Reshaping a nanobody against a fungal lipid transfer protein

The surface this nanobody covers is a patch of strands and adjoining loops, where exposed hydrophobic side chains lie beside polar and positively charged ones. It belongs to the phosphatidylglycerol/phosphatidylinositol transfer protein of Thamnocephalis sphaerospora. Nothing here is measured: the structures and binding effects are all computational predictions.

The target sequence: MLARTSVVFLAGLALAASQVTAQSSAGDLEFTGCNPGAQYPLSVHSIRVSPSPPKFGAPVKVTAVGDLSSTVSQGARAIITAKLGPFTQSREFNICSGSANSKLACPIAPGSNKRISITADLPDIPLRDENVELNVQLVNSDETTLVCLNTNVVIA

The starting nanobody: QVQLQESGGGLVQPGGSLRLSCAASGRVFSDDPKSWFRQAPGKEREFVAVAKGGGGDTFYADSVQGRFTVSRDDAKNTVYLQMNSLKPEDTAVYYCAILKNDGDIWSEFYWGQGTQVTVSA

Modelled complex:
Amino acid sequence: MLARTSVVFLAGLALAASQVTAQSSAGDLEFTGCNPGAQYPLSVHSIRVSPSPPKFGAPVKVTAVGDLSSTVSQGARAIITAKLGPFTQSREFNICSGSANSKLACPIAPGSNKRISITADLPDIPLRDENVELNVQLVNSDETTLVCLNTNVVIA
Amino acid sequence: QVQLQESGGGLVQPGGSLRLSCAASGRVFSDDPKSWFRQAPGKEREFVAVAKGGGGDTFYADSVQGRFTVSRDDAKNTVYLQMNSLKPEDTAVYYCAILKNDGDIWSEFYWGQGTQVTVSA
């Protein structure tokens, strides 16, 4: 809780984030763009996790819904960087069909309310209620960034 | 498979010192972060210190900064925690943990069995 107290001081500006969290349905994540003002081909409306909260040693499904202004091509991938305290790691995986973690049929045509889902197995760690900082970057097959987001998830 | 065994715990008076050791067996690389966690009775396990990679970067929880020093001897596959100026609130089971990049999606922590440290008058 002391780390959250320190985050609360830094997040004095995030009192609105607490109010936004109160406006969210169960499983919705608060998120921000990696570069303020940047426009990405994927404009995300919501990110949901299931179960909520996620648990160490169990699978989690992450679903993003958003508007897509360009085609997501076969070979598109997610780059996820996770930070748990001083520990940081990054993983990359294909978001299109043929991946163990995804059933998306690529290509995905532009349009509104597109849905992208990723399932991941969380490591089995004997810790509880840990805040994990996440950077999620979706990259198209041509190396262009589809979206880049930052979020925090408490994992039970 | 990596196995970790802590040693060096015991009973010590406030202001005293202890040195914990953690012997690792199996494949452990110099770039694998080597860390210490602790768990006090009735509390969640918490981070104490880490030696990240072979470059010597170390990080400490605020509660132990300036009193504890993590170090390692890669030739012996051993990580150490020097604990100075011990306080009653340092009483806990101390766990060695090594983060290895051998999981399917994420790196996994390998944990020792723990060693008891008790700080009391």

Residues are numbered sequentially along each chain, not by an antibody scheme. Each mutant is made from the working design, the best so far, and compared with it.

What happens when I105V and F109S are made together in CDR3? Ile105 hydrogen-bonds through its backbone to the target's Arg91, and Phe109 rests against the target's Phe87 and Ile125. The predicted effect is strongly negative, with no reliable binding pose. Losing an aromatic ring from a hydrophobic cluster is a plausible cause, though the substitutions cannot be separated.

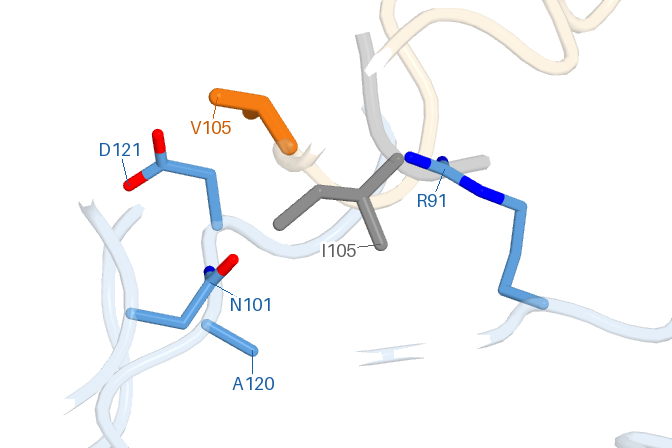
I105V near the target's Arg91, Asn101, Ala120 and Asp121, with the old side chain gray, the new one orange and target residues blue. In every panel, a dashed line is a polar contact in that particular model; some don't hold up in repeat predictions, and the text doesn't count them.

How does P33L fare in CDR1, where the proline lies against the target's Phe87? The modelled interface deteriorates sharply, and the nanobody finds no convincing placement. Leucine is hydrophobic too, but may be too bulky here.

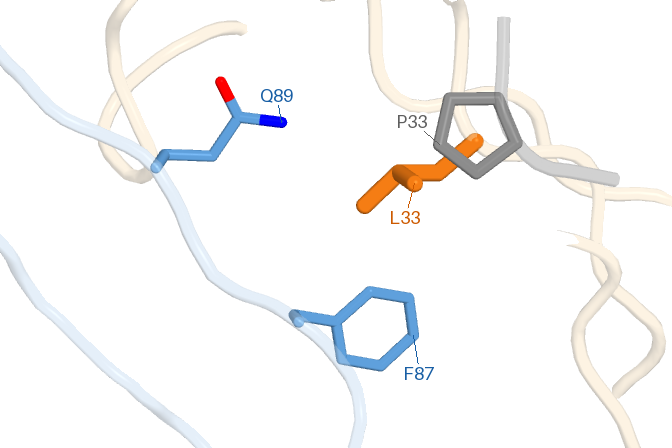
P33L beside the target's Phe87 and Gln89.

What about L99W with W106L in CDR3? Leu99 touches the target's Phe87, while Trp106 spreads over its Ile80, Ala82, Gln89, Arg91 and Pro123. This mutant is expected to be a much weaker binder and has no dependable pose. Tryptophan could crowd Phe87, and leucine could leave the broader patch poorly covered.

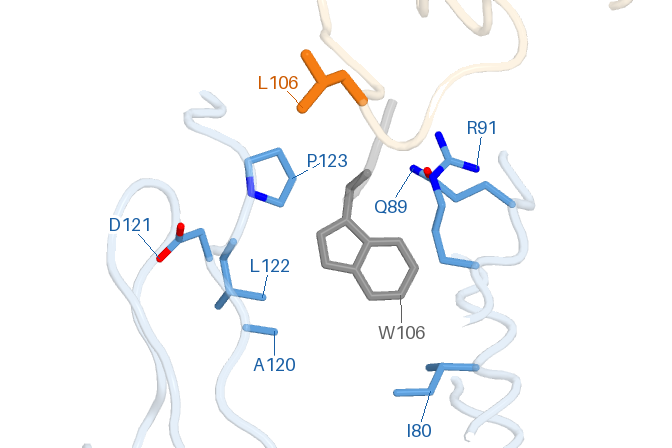
W106L, laid onto the earlier design's pose, among target residues including Ile80, Gln89, Arg91 and Pro123.

Where do S35N and I105S lead? Ser35 in CDR1 contacts the target's Phe87, and Ile105 makes the backbone bond to Arg91. The predicted effect is heavily negative, and the pose becomes uncertain. Serine could still make a backbone bond, so the cause may be a change in loop shape or the larger asparagine pressing on Phe87.

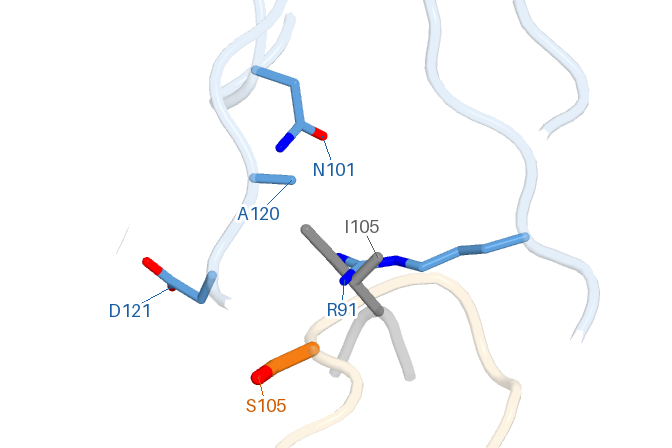
I105S near the target's Arg91, Asn101, Ala120 and Asp121.

What does L99A do by itself, shortening a CDR3 side chain that meets the target's Phe87? The modelled interface deteriorates badly, leaving no trustworthy pose. Alanine probably cannot reach the ring, which suggests that leucine's hydrophobic bulk matters.

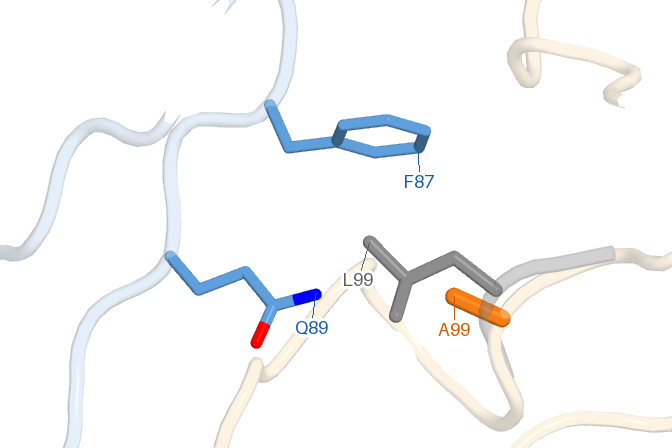
L99A beside the target's Phe87 and Gln89.

How do V50Y and N101S play out? Val50 in CDR2 sits against the target's Pro86 and Phe87, and the binder's Asn101 in CDR3 hydrogen-bonds to Arg91. A far weaker binder is expected, with no well-defined pose. Tyrosine may not fit in valine's space, or serine may be too short to keep the bond.

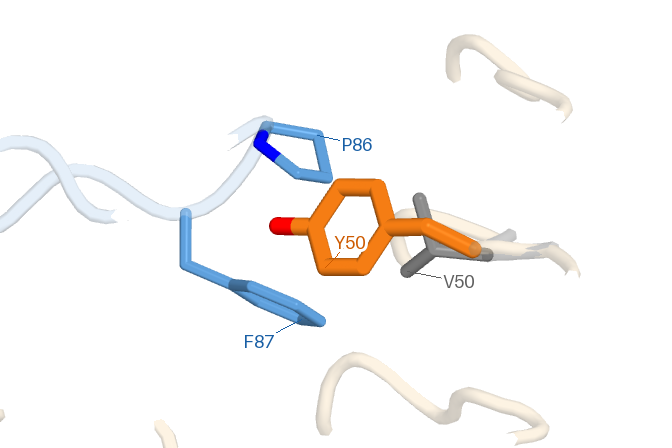
V50Y, laid onto the earlier design's pose, with the target's Pro86 and Phe87.

What if P33L is paired with I105Q, replacing a contact with the target's Phe87 and the residue whose backbone binds Arg91? The predicted effect is negative, though less severely than for P33L alone. Neither mutant has a reliable pose, so contacts cannot explain the difference.

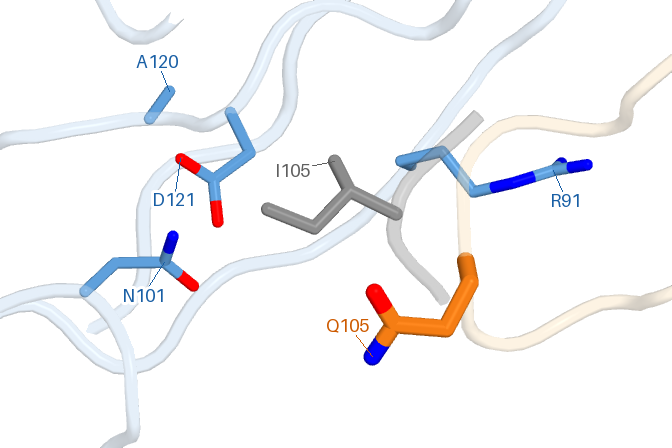
I105Q near the target's Arg91, Asn101, Ala120 and Asp121.

What comes of I105P with W106F? These CDR3 neighbors supply the backbone bond to the target's Arg91 and the broad contact around Ile80 and Gln89. The modelled interface deteriorates greatly, and no credible pose emerges. Proline lacks a backbone NH and restricts the chain, so it might disrupt the loop, but it is not tested alone.

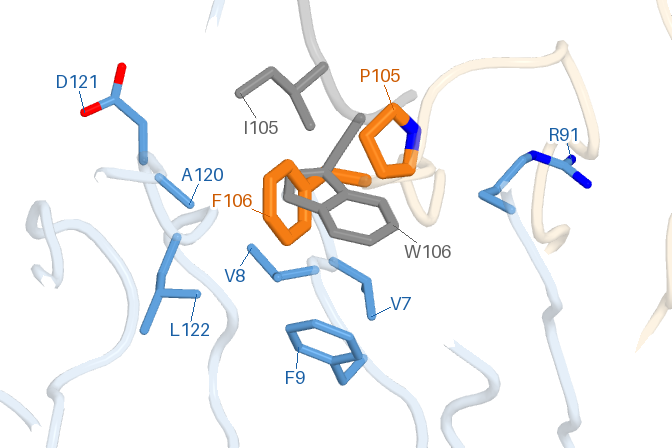
W106F and I105P with target residues including Phe9, Arg91 and Asp121.

And W106F with S107I? Trp106 covers that same patch, while Ser107 hydrogen-bonds to the target's Gln89 and Arg91 and also binds Gln89 through its backbone. The modelled interface improves, and this mutant becomes the working design.

Phe106 keeps most of the tryptophan's partners, trading Pro123 for Ser90. Ile107 retains the backbone bond and reaches the target's Leu84 and Ile125. Elsewhere in the binder, Asn101 switches from Arg91 to Gln89, the Lys100 backbone bonds to Gln89, and Lys52 settles against Pro86. New hydrophobic contact may outweigh the lost polar bonds, though neither substitution can claim the credit. Since Phe106 is tolerated here, proline looks the likelier problem in the previous mutant.

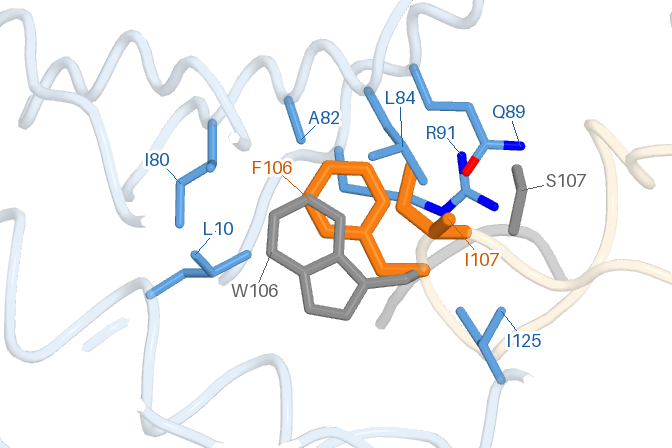
W106F and S107I, with the old binder laid onto the new pose, among target residues including Ile80, Leu84, Gln89 and Ile125.

How does this design respond to L99T and G103E in CDR3? Leu99 now touches the target's Phe87 and Gln89, and the Gly103 backbone bonds to Arg91. The predicted effect is strongly negative, with no secure pose. Threonine, like alanine, may cover Phe87 poorly, and glutamate could prevent a turn that needs glycine.

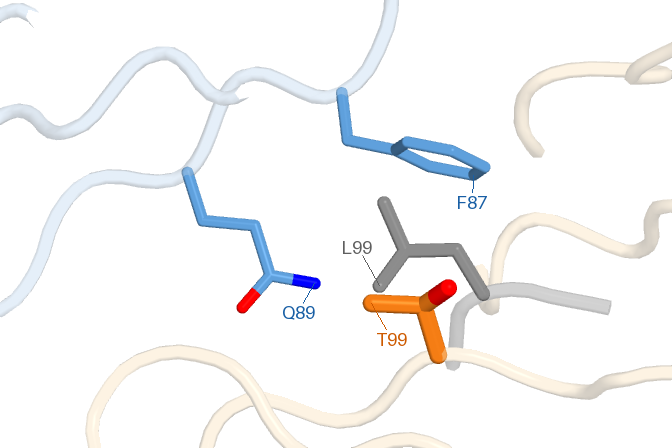
L99T beside the target's Phe87 and Gln89.

What follows from P33G in CDR1 and F109L in CDR3, where both original residues touch the target's Phe87? The mutant is expected to be a much weaker binder and cannot be placed with confidence. Both substitutions remove material around that ring, and either could loosen its enclosure.

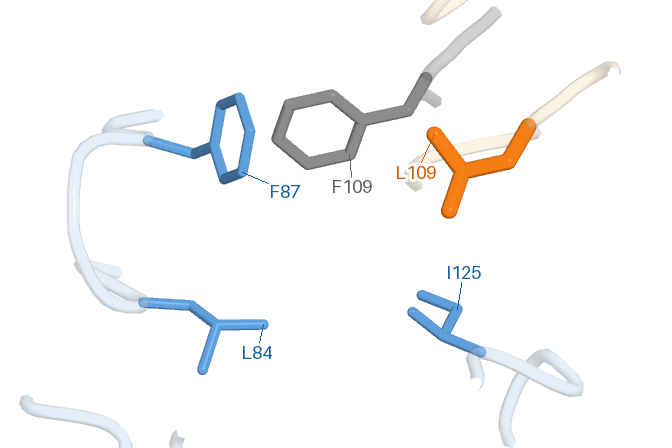
F109L with the target's Leu84, Phe87 and Ile125.

What difference does F106Y make, adding a hydroxyl to the ring that lies on the target's Ile80, Ala82, Gln89, Ser90 and Arg91? The modelled interface deteriorates severely, and its pose is unresolved. Size alone is an unlikely reason, since tryptophan fits in the starting design. The hydroxyl may instead be buried without a partner.

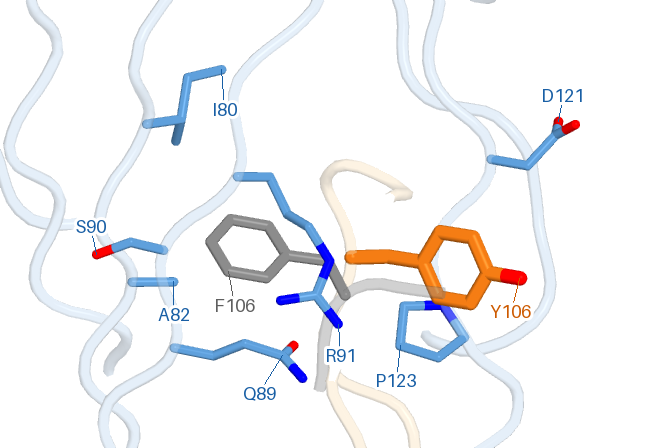
F106Y among target residues including Ile80, Ala82, Gln89 and Arg91.

What about P33D, which puts an acid where the CDR1 proline meets the target's Phe87? The predicted effect is positive, and Asp33 joins the working design. It still touches Phe87, while the binder's Lys52 loses its packing against Pro86, so the contacts do not explain the gain. A compact polar residue may suit this loop better than leucine does.

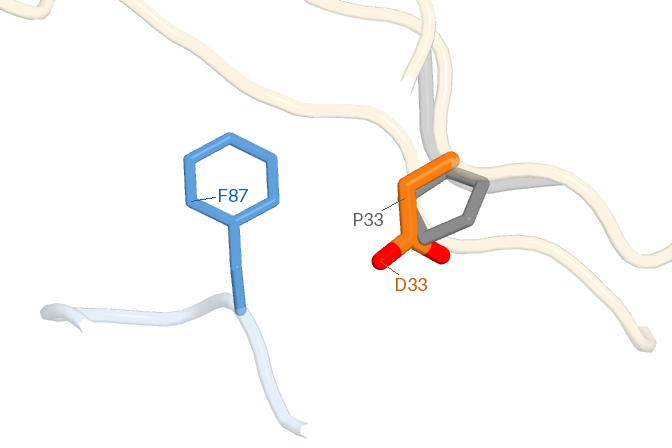
P33D beside the target's Phe87.

How do F59R and I107Y work out? Phe59 in CDR2 leans on the target's Pro86. In the current model, Ile107 lies against Gln89 and keeps its backbone bond to it. This mutant is expected to be a stronger binder, and both substitutions are carried forward.

Arg59 maintains the Pro86 contact. Tyr107 preserves the Gln89 bond, nestles among the target's Ala82, Leu84, Phe87 and Gln89, and hydrogen-bonds to the backbone at Ala82, Lys83, Leu84 and Phe87. A ring with a polar tip seems well suited to a hydrophobic site edged by backbone groups, although the arginine may also contribute.

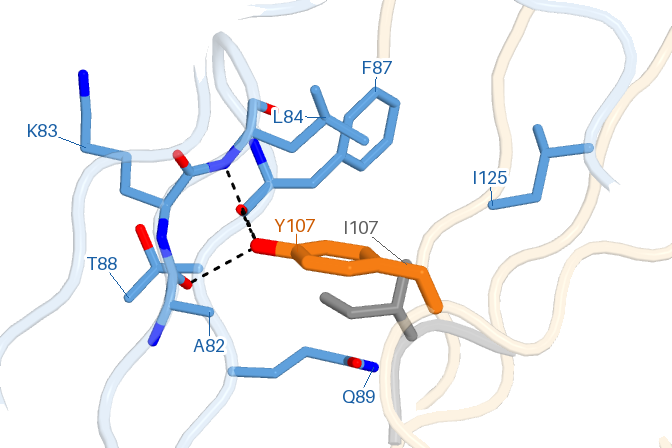
I107Y among target residues including Ala82, Lys83, Leu84, Phe87 and Gln89.

What results from D104P with Y107S in CDR3? Asp104 only grazes the target's Arg91 and Phe93, whereas Tyr107 makes the network just described. The predicted effect is about neutral, so the working design stands.

Pro104 now touches the target's Ala3 and Ser6, and Ser107 bonds to Ser6. The binder's Ile105 gains packing on Ile80, Ala82 and Arg91 but loses its backbone bond, Asn101 releases Gln89, and Phe106 leaves Ile80. The rearranged contacts apparently offset the loss of the tyrosine.

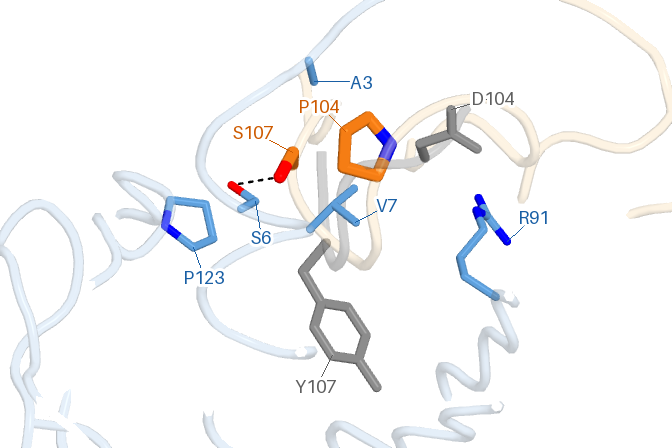
Y107S and D104P, with the old binder laid onto the new pose, near the target's Ala3, Ser6 and Arg91.

The best design overall carries P33D, F59R, W106F and I107Y, the last replacing what began as Ser107. It has a confidently modelled interface and is expected to be a much stronger binder than the starting nanobody.

Its sequence: QVQLQESGGGLVQPGGSLRLSCAASGRVFSDDDKSWFRQAPGKEREFVAVAKGGGGDTRYADSVQGRFTVSRDDAKNTVYLQMNSLKPEDTAVYYCAILKNDGDIFYEFYWGQGTQVTVSA

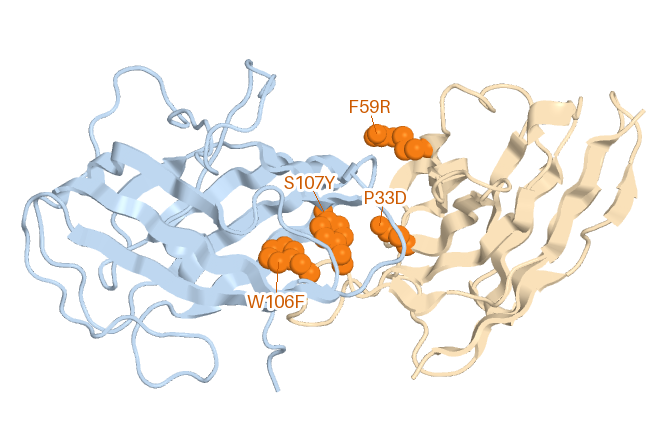
The final complex, with the target pale blue, the binder pale orange and the side chains that differ from the start as orange spheres.

What does this target want from a binder? The predictions favor a close enclosure of its Phe87, formed by the binder's Asp33, Ser35, Phe37, Phe47, Val50, Leu99, Tyr107 and Phe109. Along the target's Gln89 and Arg91, they favor backbone hydrogen bonds from CDR3, with phenylalanine at binder position 106 covering the Ile80 patch. Tyrosine at 107 appears in the best combination, though serine matches it when paired with Pro104. Beside the target's Pro86, arginine can serve at 59, and framework residues cover the loop from Pro126 to Arg128.

The clearest things to avoid, each tested alone, are leucine at binder position 33, alanine at 99 and tyrosine at 106. Changes at 35, 50, 101, 103, 105 and 109 fare poorly only as tested in pairs, so the case for leaving them alone is more tentative.